# A helical minibinder for a RimJ/RimL-family N-acetyltransferase

The surface covered by the binder consisted mostly of loops, with charged side chains and exposed glycine backbone lying beside hydrophobic residues. It belonged to a RimJ/RimL-family protein N-acetyltransferase from Paracoccaceae. All structures were predicted, and every outcome was computed from them rather than measured.

Target sequence: MNRLTLDIPVVETERLVLRGARESDFEAYLAFDASERSRWVGGPNDRWTSWRKFLSTLGHWALHGYGLWTVELKASGAVAGRVGFNNHDGWLEPEIGWSIFDGFEGLGIAREAAEAALAYGARHFGIDGPISYIHPDNTRSAALAERLGARREREVEFFDAPCVVWRHPRRAEAAA

Starting binder: SLIELTRQKLTVLLVELQKKYPDNFEDTIDFFDEFEDIVESAENDADFKKELKKLKKEMKELFPEDYEEIENLD

Predicted complex (target, then binder):
Amino acid sequence: MNRLTLDIPVVETERLVLRGARESDFEAYLAFDASERSRWVGGPNDRWTSWRKFLSTLGHWALHGYGLWTVELKASGAVAGRVGFNNHDGWLEPEIGWSIFDGFEGLGIAREAAEAALAYGARHFGIDGPISYIHPDNTRSAALAERLGARREREVEFFDAPCVVWRHPRRAEAAA
Amino acid sequence: SLIELTRQKLTVLLVELQKKYPDNFEDTIDFFDEFEDIVESAENDADFKKELKKLKKEMKELFPEDYEEIENLD
């Protein structure tokens, strides 16, 4: 039997487990991908597009050795979002991205997940000082980038839309 | 720690309250922010417990049907 085994690292925080996607996560991913909240990350998507995107998260891990984690709330097992690194075809360099699903907003979950992902990526993936692509009207993601210590670096056109490239601090800069 | 365990319980509770009371979404955000302010200012566990009791009273006033879950945060 020819199966691929992926060793996706598990990162634990105070409230969260960051883990590889499971098929049982898909309905939560779809609920976000089909909603207007996904408009800044290529949505809204139909079920077929969401499914292919969901499977592609595993392919990214297989090819790059890093990718998107599912964010699980430790105490309840609830799937609260996704966080991690993308370096798709046409990306200039690795980016960190995050999406928090409906019902989990405003509780500091995105920040806790992103801080853990940034620390892990710098230590284990050699991803130190990554970027985030954030549409200028995506004020919630811009606010989080600022709280994470990121700074606006430049403006680009990204998939025919305006986009701000935010630069996260390197570990030495964050410690200073 | 007491603070970490309380935050975990509070997070689960606020997630459930957001589902049960969608019109009170902003109130749940405000309660979480108040909790974090308490954590930042508290000098020790006794101080934290005292301020948490005040927060629990506010939550019980807004969500009286969820009294037991609020009481059991600590």
């Amino acid at each position: 039997m020819n199966r691929l085994t992926l060793d996706i690292p598990v990162v634990e925080t105070e409230r969260l487990v960051l883990r590889g996607a499971r098929e049982s996560d898909f309905e939560a991913y779809l609920a976000f991908d089909a909603s207007e909240r996904s408009r800044w990350v290529g949505g809204p998507n139909d079920r077929w597009t969401s499914w292919r995107k969901f499977l592609s998260t595993l392919g990214h891990w297989a090819l790059h050795g890093y990718g998107l984690w599912t964010v699980e709330l430790k105490a309840s097992g609830a799937v609260a979002g996704r966080v991690g690194f993308n370096n798709h075809d046409g990306w200039l360099e690795p980016e960190i991205g995050w999406s928090i699903f409906d019902g989990f907003e405003g509780l500091g979950i995105a920040r806790e997940a992103a801080e853990a992902a940034l620390a892990y990526g710098a230590r284990h993936f050699g991803i130190d000082g990554p970027i985030s692509y954030i549409h200028p009207d995506n004020t919630r993601s811009a606010a989080l980038a600022e709280r994470l210590g990121a700074r606006r670096e430049r403006e680009v056109e990204f998939f025919d839309a305006p986009c701000v490239v935010w630069r996260h601090p390197r570990r030495a800069e964050a410690a200073a | 720690s007491l603070i970490e365990l309380t935050r975990q319980k509070l997070t689960v509770l606020l997630v459930e309250l957001q589902k049960k009371y969608p019109d009170n979404f902003e109130d749940t955000i405000d309660f979480f922010d108040e909790f974090e302010d308490i954590v930042e200012s508290a000098e020790n566990d006794a101080d934290f417990k005292k301020e948490l009791k005040k927060l629990k009273k506010e939550m019980k006033e807004l969500f009286p049907e969820d009294y037991e879950e609020i009481e059991n945060l600590d």

The 74-residue binder met this surface with its first two helices. Each trial made swaps in the best design so far, called the template, and was compared with it.

## Trial 1: R7K + Q18E

The calculation strongly disfavored R7K + Q18E. In the template's first helix, Arg7 formed a salt bridge with target Glu14, and Gln18 hydrogen-bonded to the backbone of target Glu105. The variant could not be placed reliably, so its contacts offered no explanation.

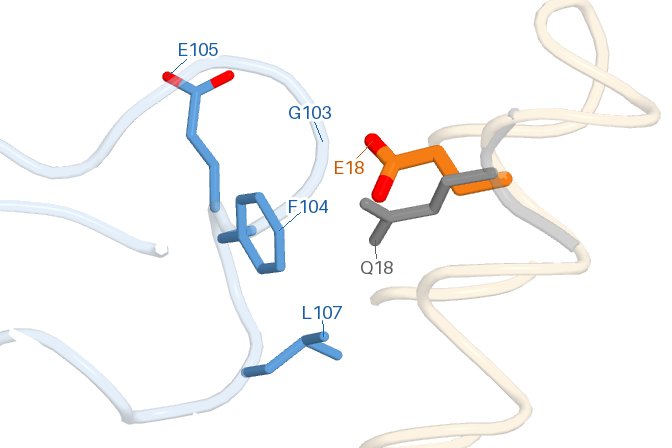
Q18E is overlaid on the template's pose near target Gly103, Phe104, Glu105 and Leu107, with the old side chain gray, the new one orange and the target blue. Dashes in these pictures mark polar contacts in a single prediction; the text follows the consensus of the predictions, so the two can differ.

## Trial 2: K19L + I29S

K19L + I29S was favored and became the template. Binder Lys19 had lacked a steady partner, whereas leucine rested against target Gly103. In the second helix, serine only grazed target Gly106, which isoleucine had covered. Binder Gln18 also gained a hydrogen bond to the Gly103 backbone, suggesting a closer fit along the loop.

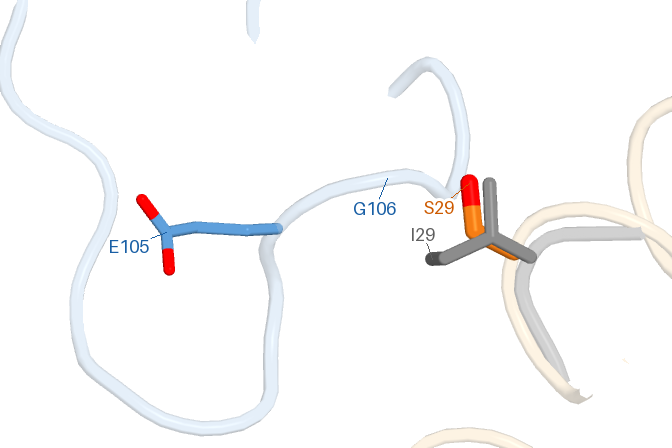
I29S is shown beside target Glu105 and Gly106.

## Trial 3: E4Q + F32L

E4Q + F32L was heavily disfavored. Glutamine at binder position 4 kept touching target Glu14 while removing a clash of like charges. At position 32, leucine retained target Leu107 but lost phenylalanine's contact with target Arg15. The missing ring seemed the likelier cause.

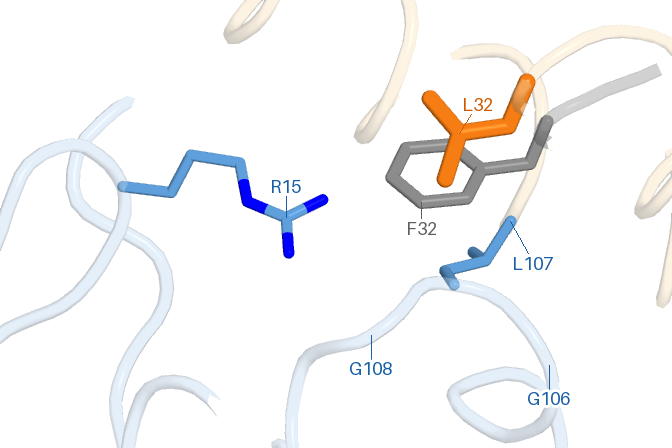
F32L is shown with target Arg15, Gly106, Leu107 and Gly108.

## Trial 4: Q18N + F25K

The calculation favored Q18N + F25K, and both swaps entered the template. Binder Phe25 had lain against target Glu105 and Gly106; lysine instead formed salt bridges with Asp102 and Glu105, a natural match for this acidic stretch. The shorter binder Asn18 kept the hydrogen bond to the target Gly103 backbone but gave up that to Glu105. Either swap could have contributed.

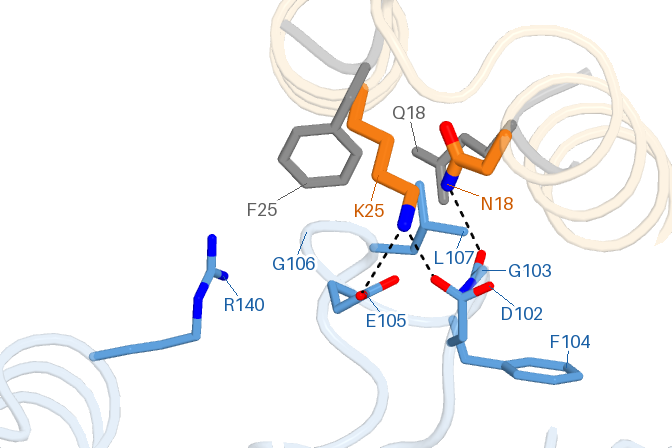
Q18N + F25K is shown along the target loop from Asp102 to Leu107.

## Trial 5: V12T + F32Q

V12T + F32Q was disfavored. Binder Val12 had nestled against target Ala75 and Ser76, which threonine scarcely reached. Binder Gln32 stayed on target Leu107 and hydrogen-bonded to Arg15, but that bond apparently did not offset the loss of nonpolar surface across the pair.

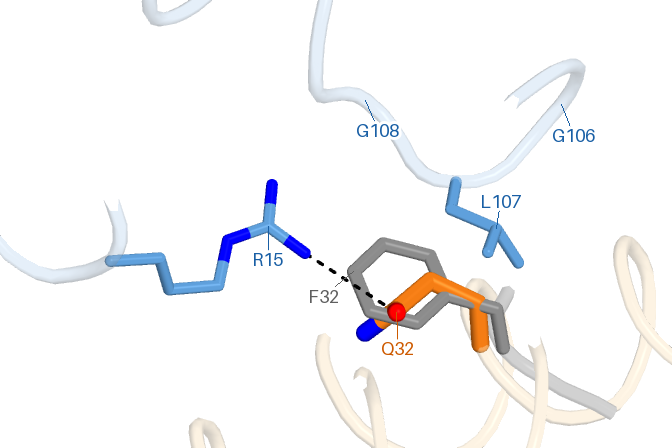
F32Q is shown near target Arg15 and Leu107.

## Trial 6: E4Q + K25R

E4Q + K25R left the calculation indifferent, and the template stood. Binder Arg25 preserved the salt bridges to target Asp102 and Glu105, although binder Leu19 slipped off the loop. Gln4 again removed the like charge beside target Glu14. Its apparent harmlessness here implicated F32L in trial 3.

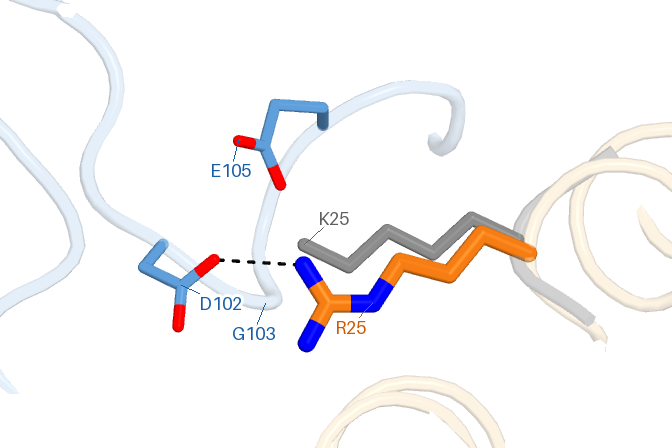
K25R is shown with target Asp102, Gly103 and Glu105.

## Trial 7: L19F + E65K

Neither favored nor disfavored, L19F + E65K was set aside. Binder Phe19 kept leucine's contacts with target Asp102 and Gly103 and also reached Phe104, without evident benefit. Binder position 65, in a loop, had no lasting target contact with either charge.

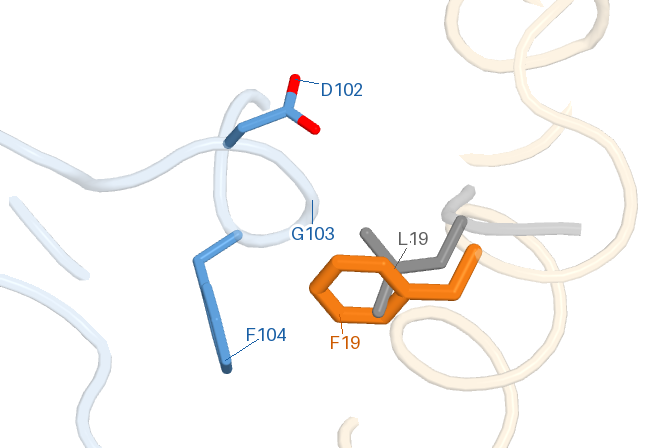
L19F is shown beside target Asp102, Gly103 and Phe104.

## Trial 8: E16K + D74A

E16K + D74A made no appreciable difference and was not kept. Neither binder position, one in the first helix and one at the chain's end, engaged the target steadily before or after. Binder Phe32 regained contact with target Arg15, to no clear advantage.

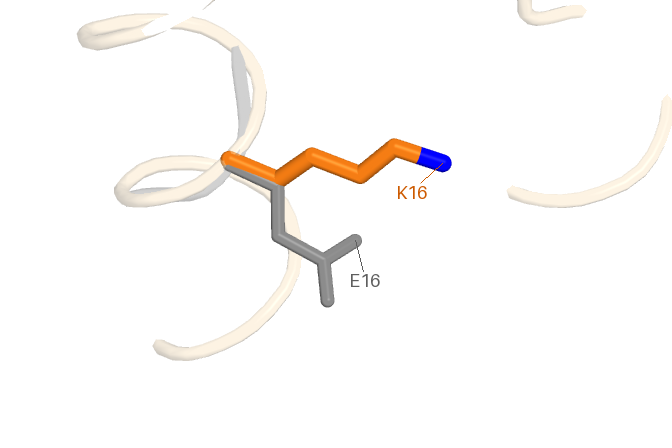
E16K is shown with no target residue close enough to draw.

## Trial 9: V15P + F32E

V15P + F32E was sharply disfavored. Binder Val15 had sat against target Gly103 and Phe104; proline touched Phe104 and Leu107 instead. Proline lacks a backbone amide hydrogen and may have distorted the helix, since binder Glu4 and Gln8 both let go of target Glu14. Binder Glu32 gained a salt bridge to target Arg15 but placed a charge against hydrophobic Leu107.

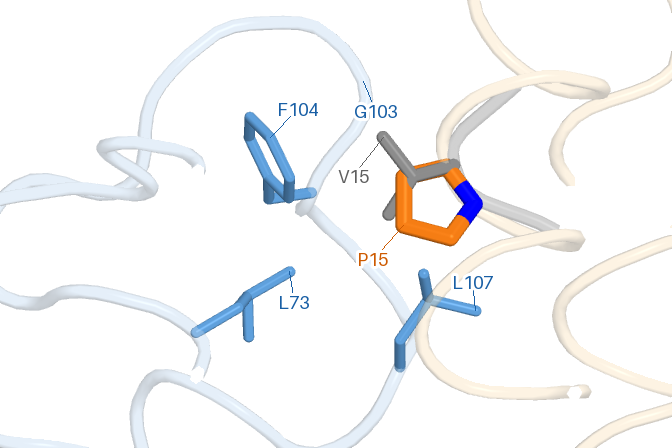
V15P is shown among target Leu73, Gly103, Phe104 and Leu107.

## Trial 10: L19F + K25F

The calculation disfavored L19F + K25F. Restoring binder Phe25 replaced the salt bridges with simple contact to target Glu105, and binder Ser29 lost its hydrogen bond to the target Gly106 backbone. Binder Phe19 touched target Gly103 and Phe104 but left Asp102. Because L19F had been tolerated in trial 7, the lost positive charge was the more probable cause.

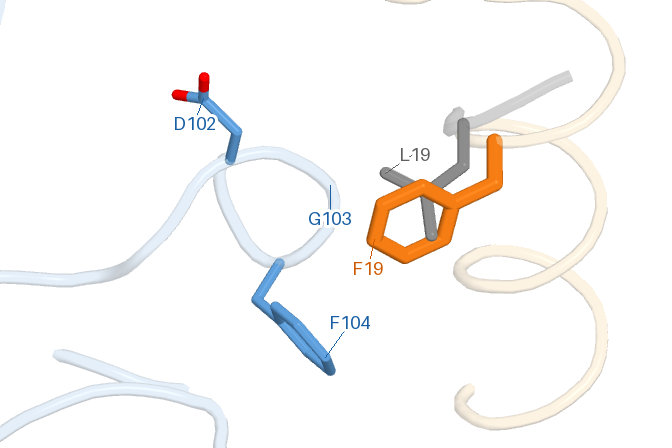
L19F is shown near target Asp102, Gly103 and Phe104.

## Trial 11: L19F + F32Q

L19F + F32Q was disfavored. Binder Phe19 made the same contacts as in trial 7, which directed suspicion to position 32. Glutamine still touched target Leu107, but a polar amide was presumably a poorer partner for it than an aromatic ring.

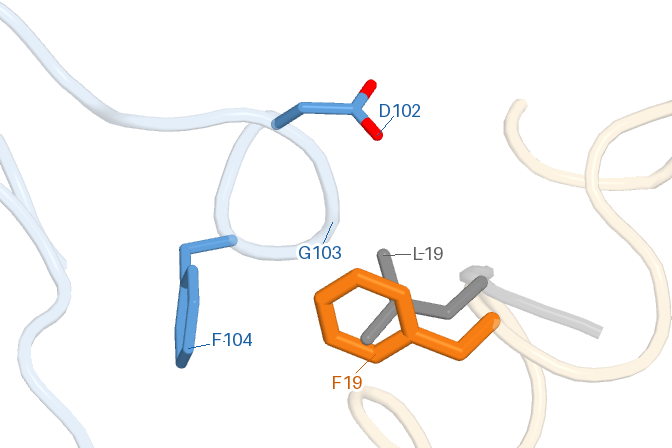
L19F is shown against target Asp102, Gly103 and Phe104.

## Trial 12: Q8L + F32G

Q8L + F32G was disfavored by a wide margin. Leucine at binder position 8 leaned on target Arg15 but could not reproduce glutamine's hydrogen bond to the Glu14 backbone. Glycine at position 32 abandoned target Leu107 altogether and may also have loosened the second helix.

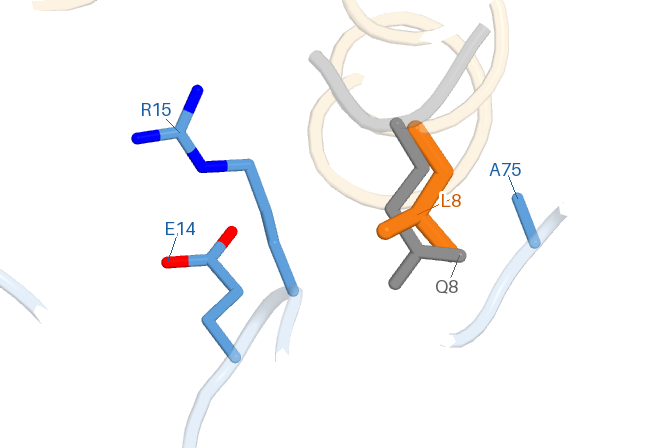
Q8L is shown with target Glu14, Arg15 and Ala75.

## Trial 13: R7N + T11Y

The calculation strongly disfavored R7N + T11Y. Binder Asn7 traded the salt bridge with target Glu14 for a hydrogen bond to Arg15. Tyr11 kept threonine's contacts with target Arg15 and Leu73, and additionally reached Ile109 and the Leu107 backbone. However, binder Glu4 and Gln8 detached from target Glu14, suggesting that the lost bridge, the bulky ring or both had displaced this end of the helix.

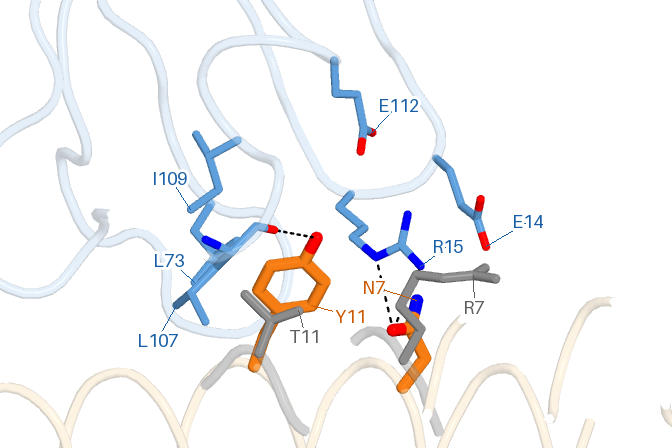
R7N + T11Y is shown with target Glu14, Arg15, Leu73, Leu107 and Ile109.

## Trial 14: V12L + S29T

With V12L + S29T the calculation showed no preference, so the template remained. Binder Leu12 kept target Ala75 and exchanged Ser76 for Leu73, a reasonable nonpolar partner. Binder Thr29, like serine, hydrogen-bonded to the target Gly106 backbone.

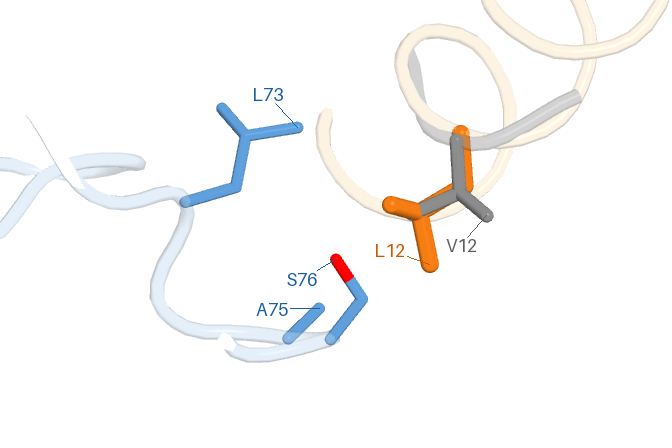
V12L is shown beside target Leu73, Ala75 and Ser76.

## Trial 15: V15L + S29N

V15L + S29N was heavily disfavored. Binder Leu15 touched target Phe104 and Leu107 but not Gly103, and Asn29 lost serine's hydrogen bond to target Gly106. Binder Thr11 also left target Leu73, and binder Asn18 left Gly103. The larger side chains may have wedged the surfaces apart.

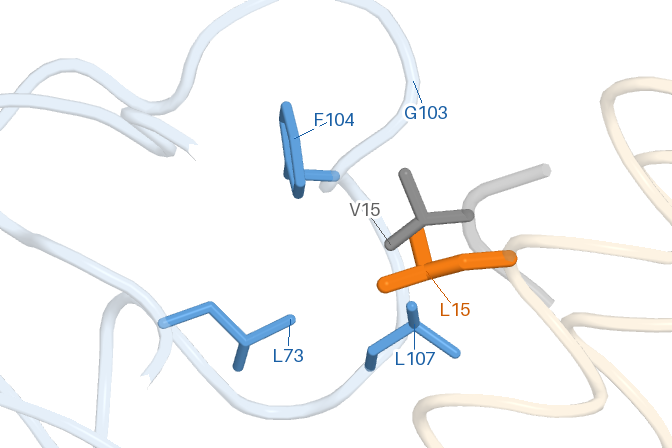
V15L is shown among target Leu73, Gly103, Phe104 and Leu107.

## Trial 16: V15A + F32L

The calculation disfavored V15A + F32L. Binder Ala15 retained target Phe104 but lost Gly103, while Leu32 offered target Leu107 a smaller side chain than phenylalanine had. Both swaps probably left the interface less well filled, though their effects could not be separated.

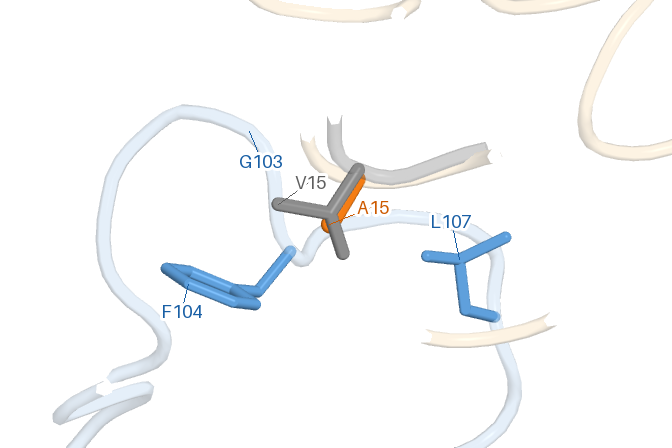
V15A is shown with target Gly103, Phe104 and Leu107.

## Trial 17: K25R + S29A

K25R + S29A was neither favored nor disfavored and was not adopted. Binder Arg25 again bridged target Asp102 and Glu105 as binder Leu19 lost contact. Ala29 touched target Gly106 without serine's hydrogen bond, suggesting that small size mattered more there than the hydroxyl.

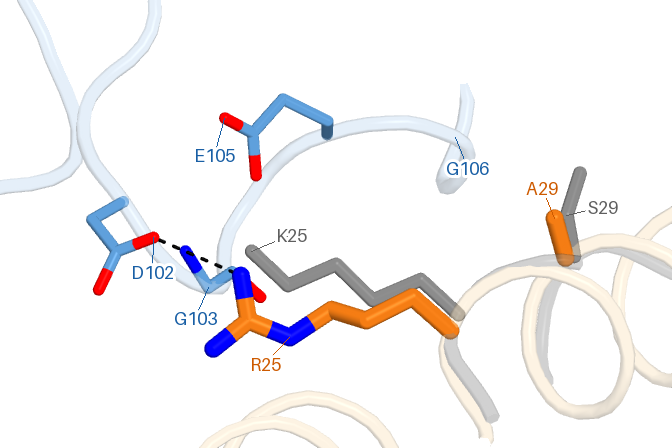
K25R + S29A is shown with target Asp102, Gly103, Glu105 and Gly106.

## What the predictions favor on this surface

The best design was the template from trial 4, carrying Q18N + K19L + F25K + I29S. The calculation favored it strongly over the start, and its interface was predicted with confidence.

Final binder: SLIELTRQKLTVLLVELNLKYPDNKEDTSDFFDEFEDIVESAENDADFKKELKKLKKEMKELFPEDYEEIENLD

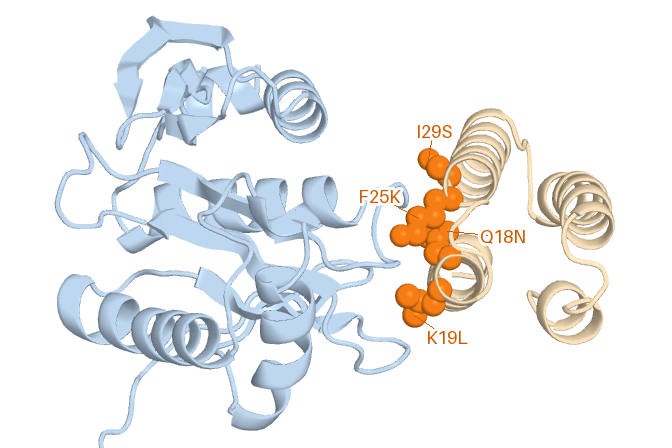
The final complex is shown with the target pale blue, the binder pale orange and side chains that differ from the start as orange spheres.

Along the target loop from Asp102 to Leu107, the predictions favored a positive charge at binder position 25, either lysine or arginine, and a small residue at 29, whether serine, threonine or alanine. Binder Asn18 supplied a backbone hydrogen bond, and position 19 accepted leucine or phenylalanine.

The nonpolar contacts appeared best served by binder Val15 against target Phe104, and binder Phe32, alongside Leu14, against target Leu107. Every variant replacing Val15 or Phe32 was disfavored, although each carried a second swap. Position 12 accepted valine or leucine.

Near target Glu14 and Arg15, the predictions supported keeping binder Arg7 for its salt bridge and Gln8 and Thr11 for their hydrogen bonds, again on evidence from paired swaps. Charge changes at binder positions 4, 16, 65 and 74 brought no evident gain. The changes to avoid were proline or glycine within the contacting helices, extra bulk at 11 or 15, and giving up the ring at 32, even for a new hydrogen bond or salt bridge.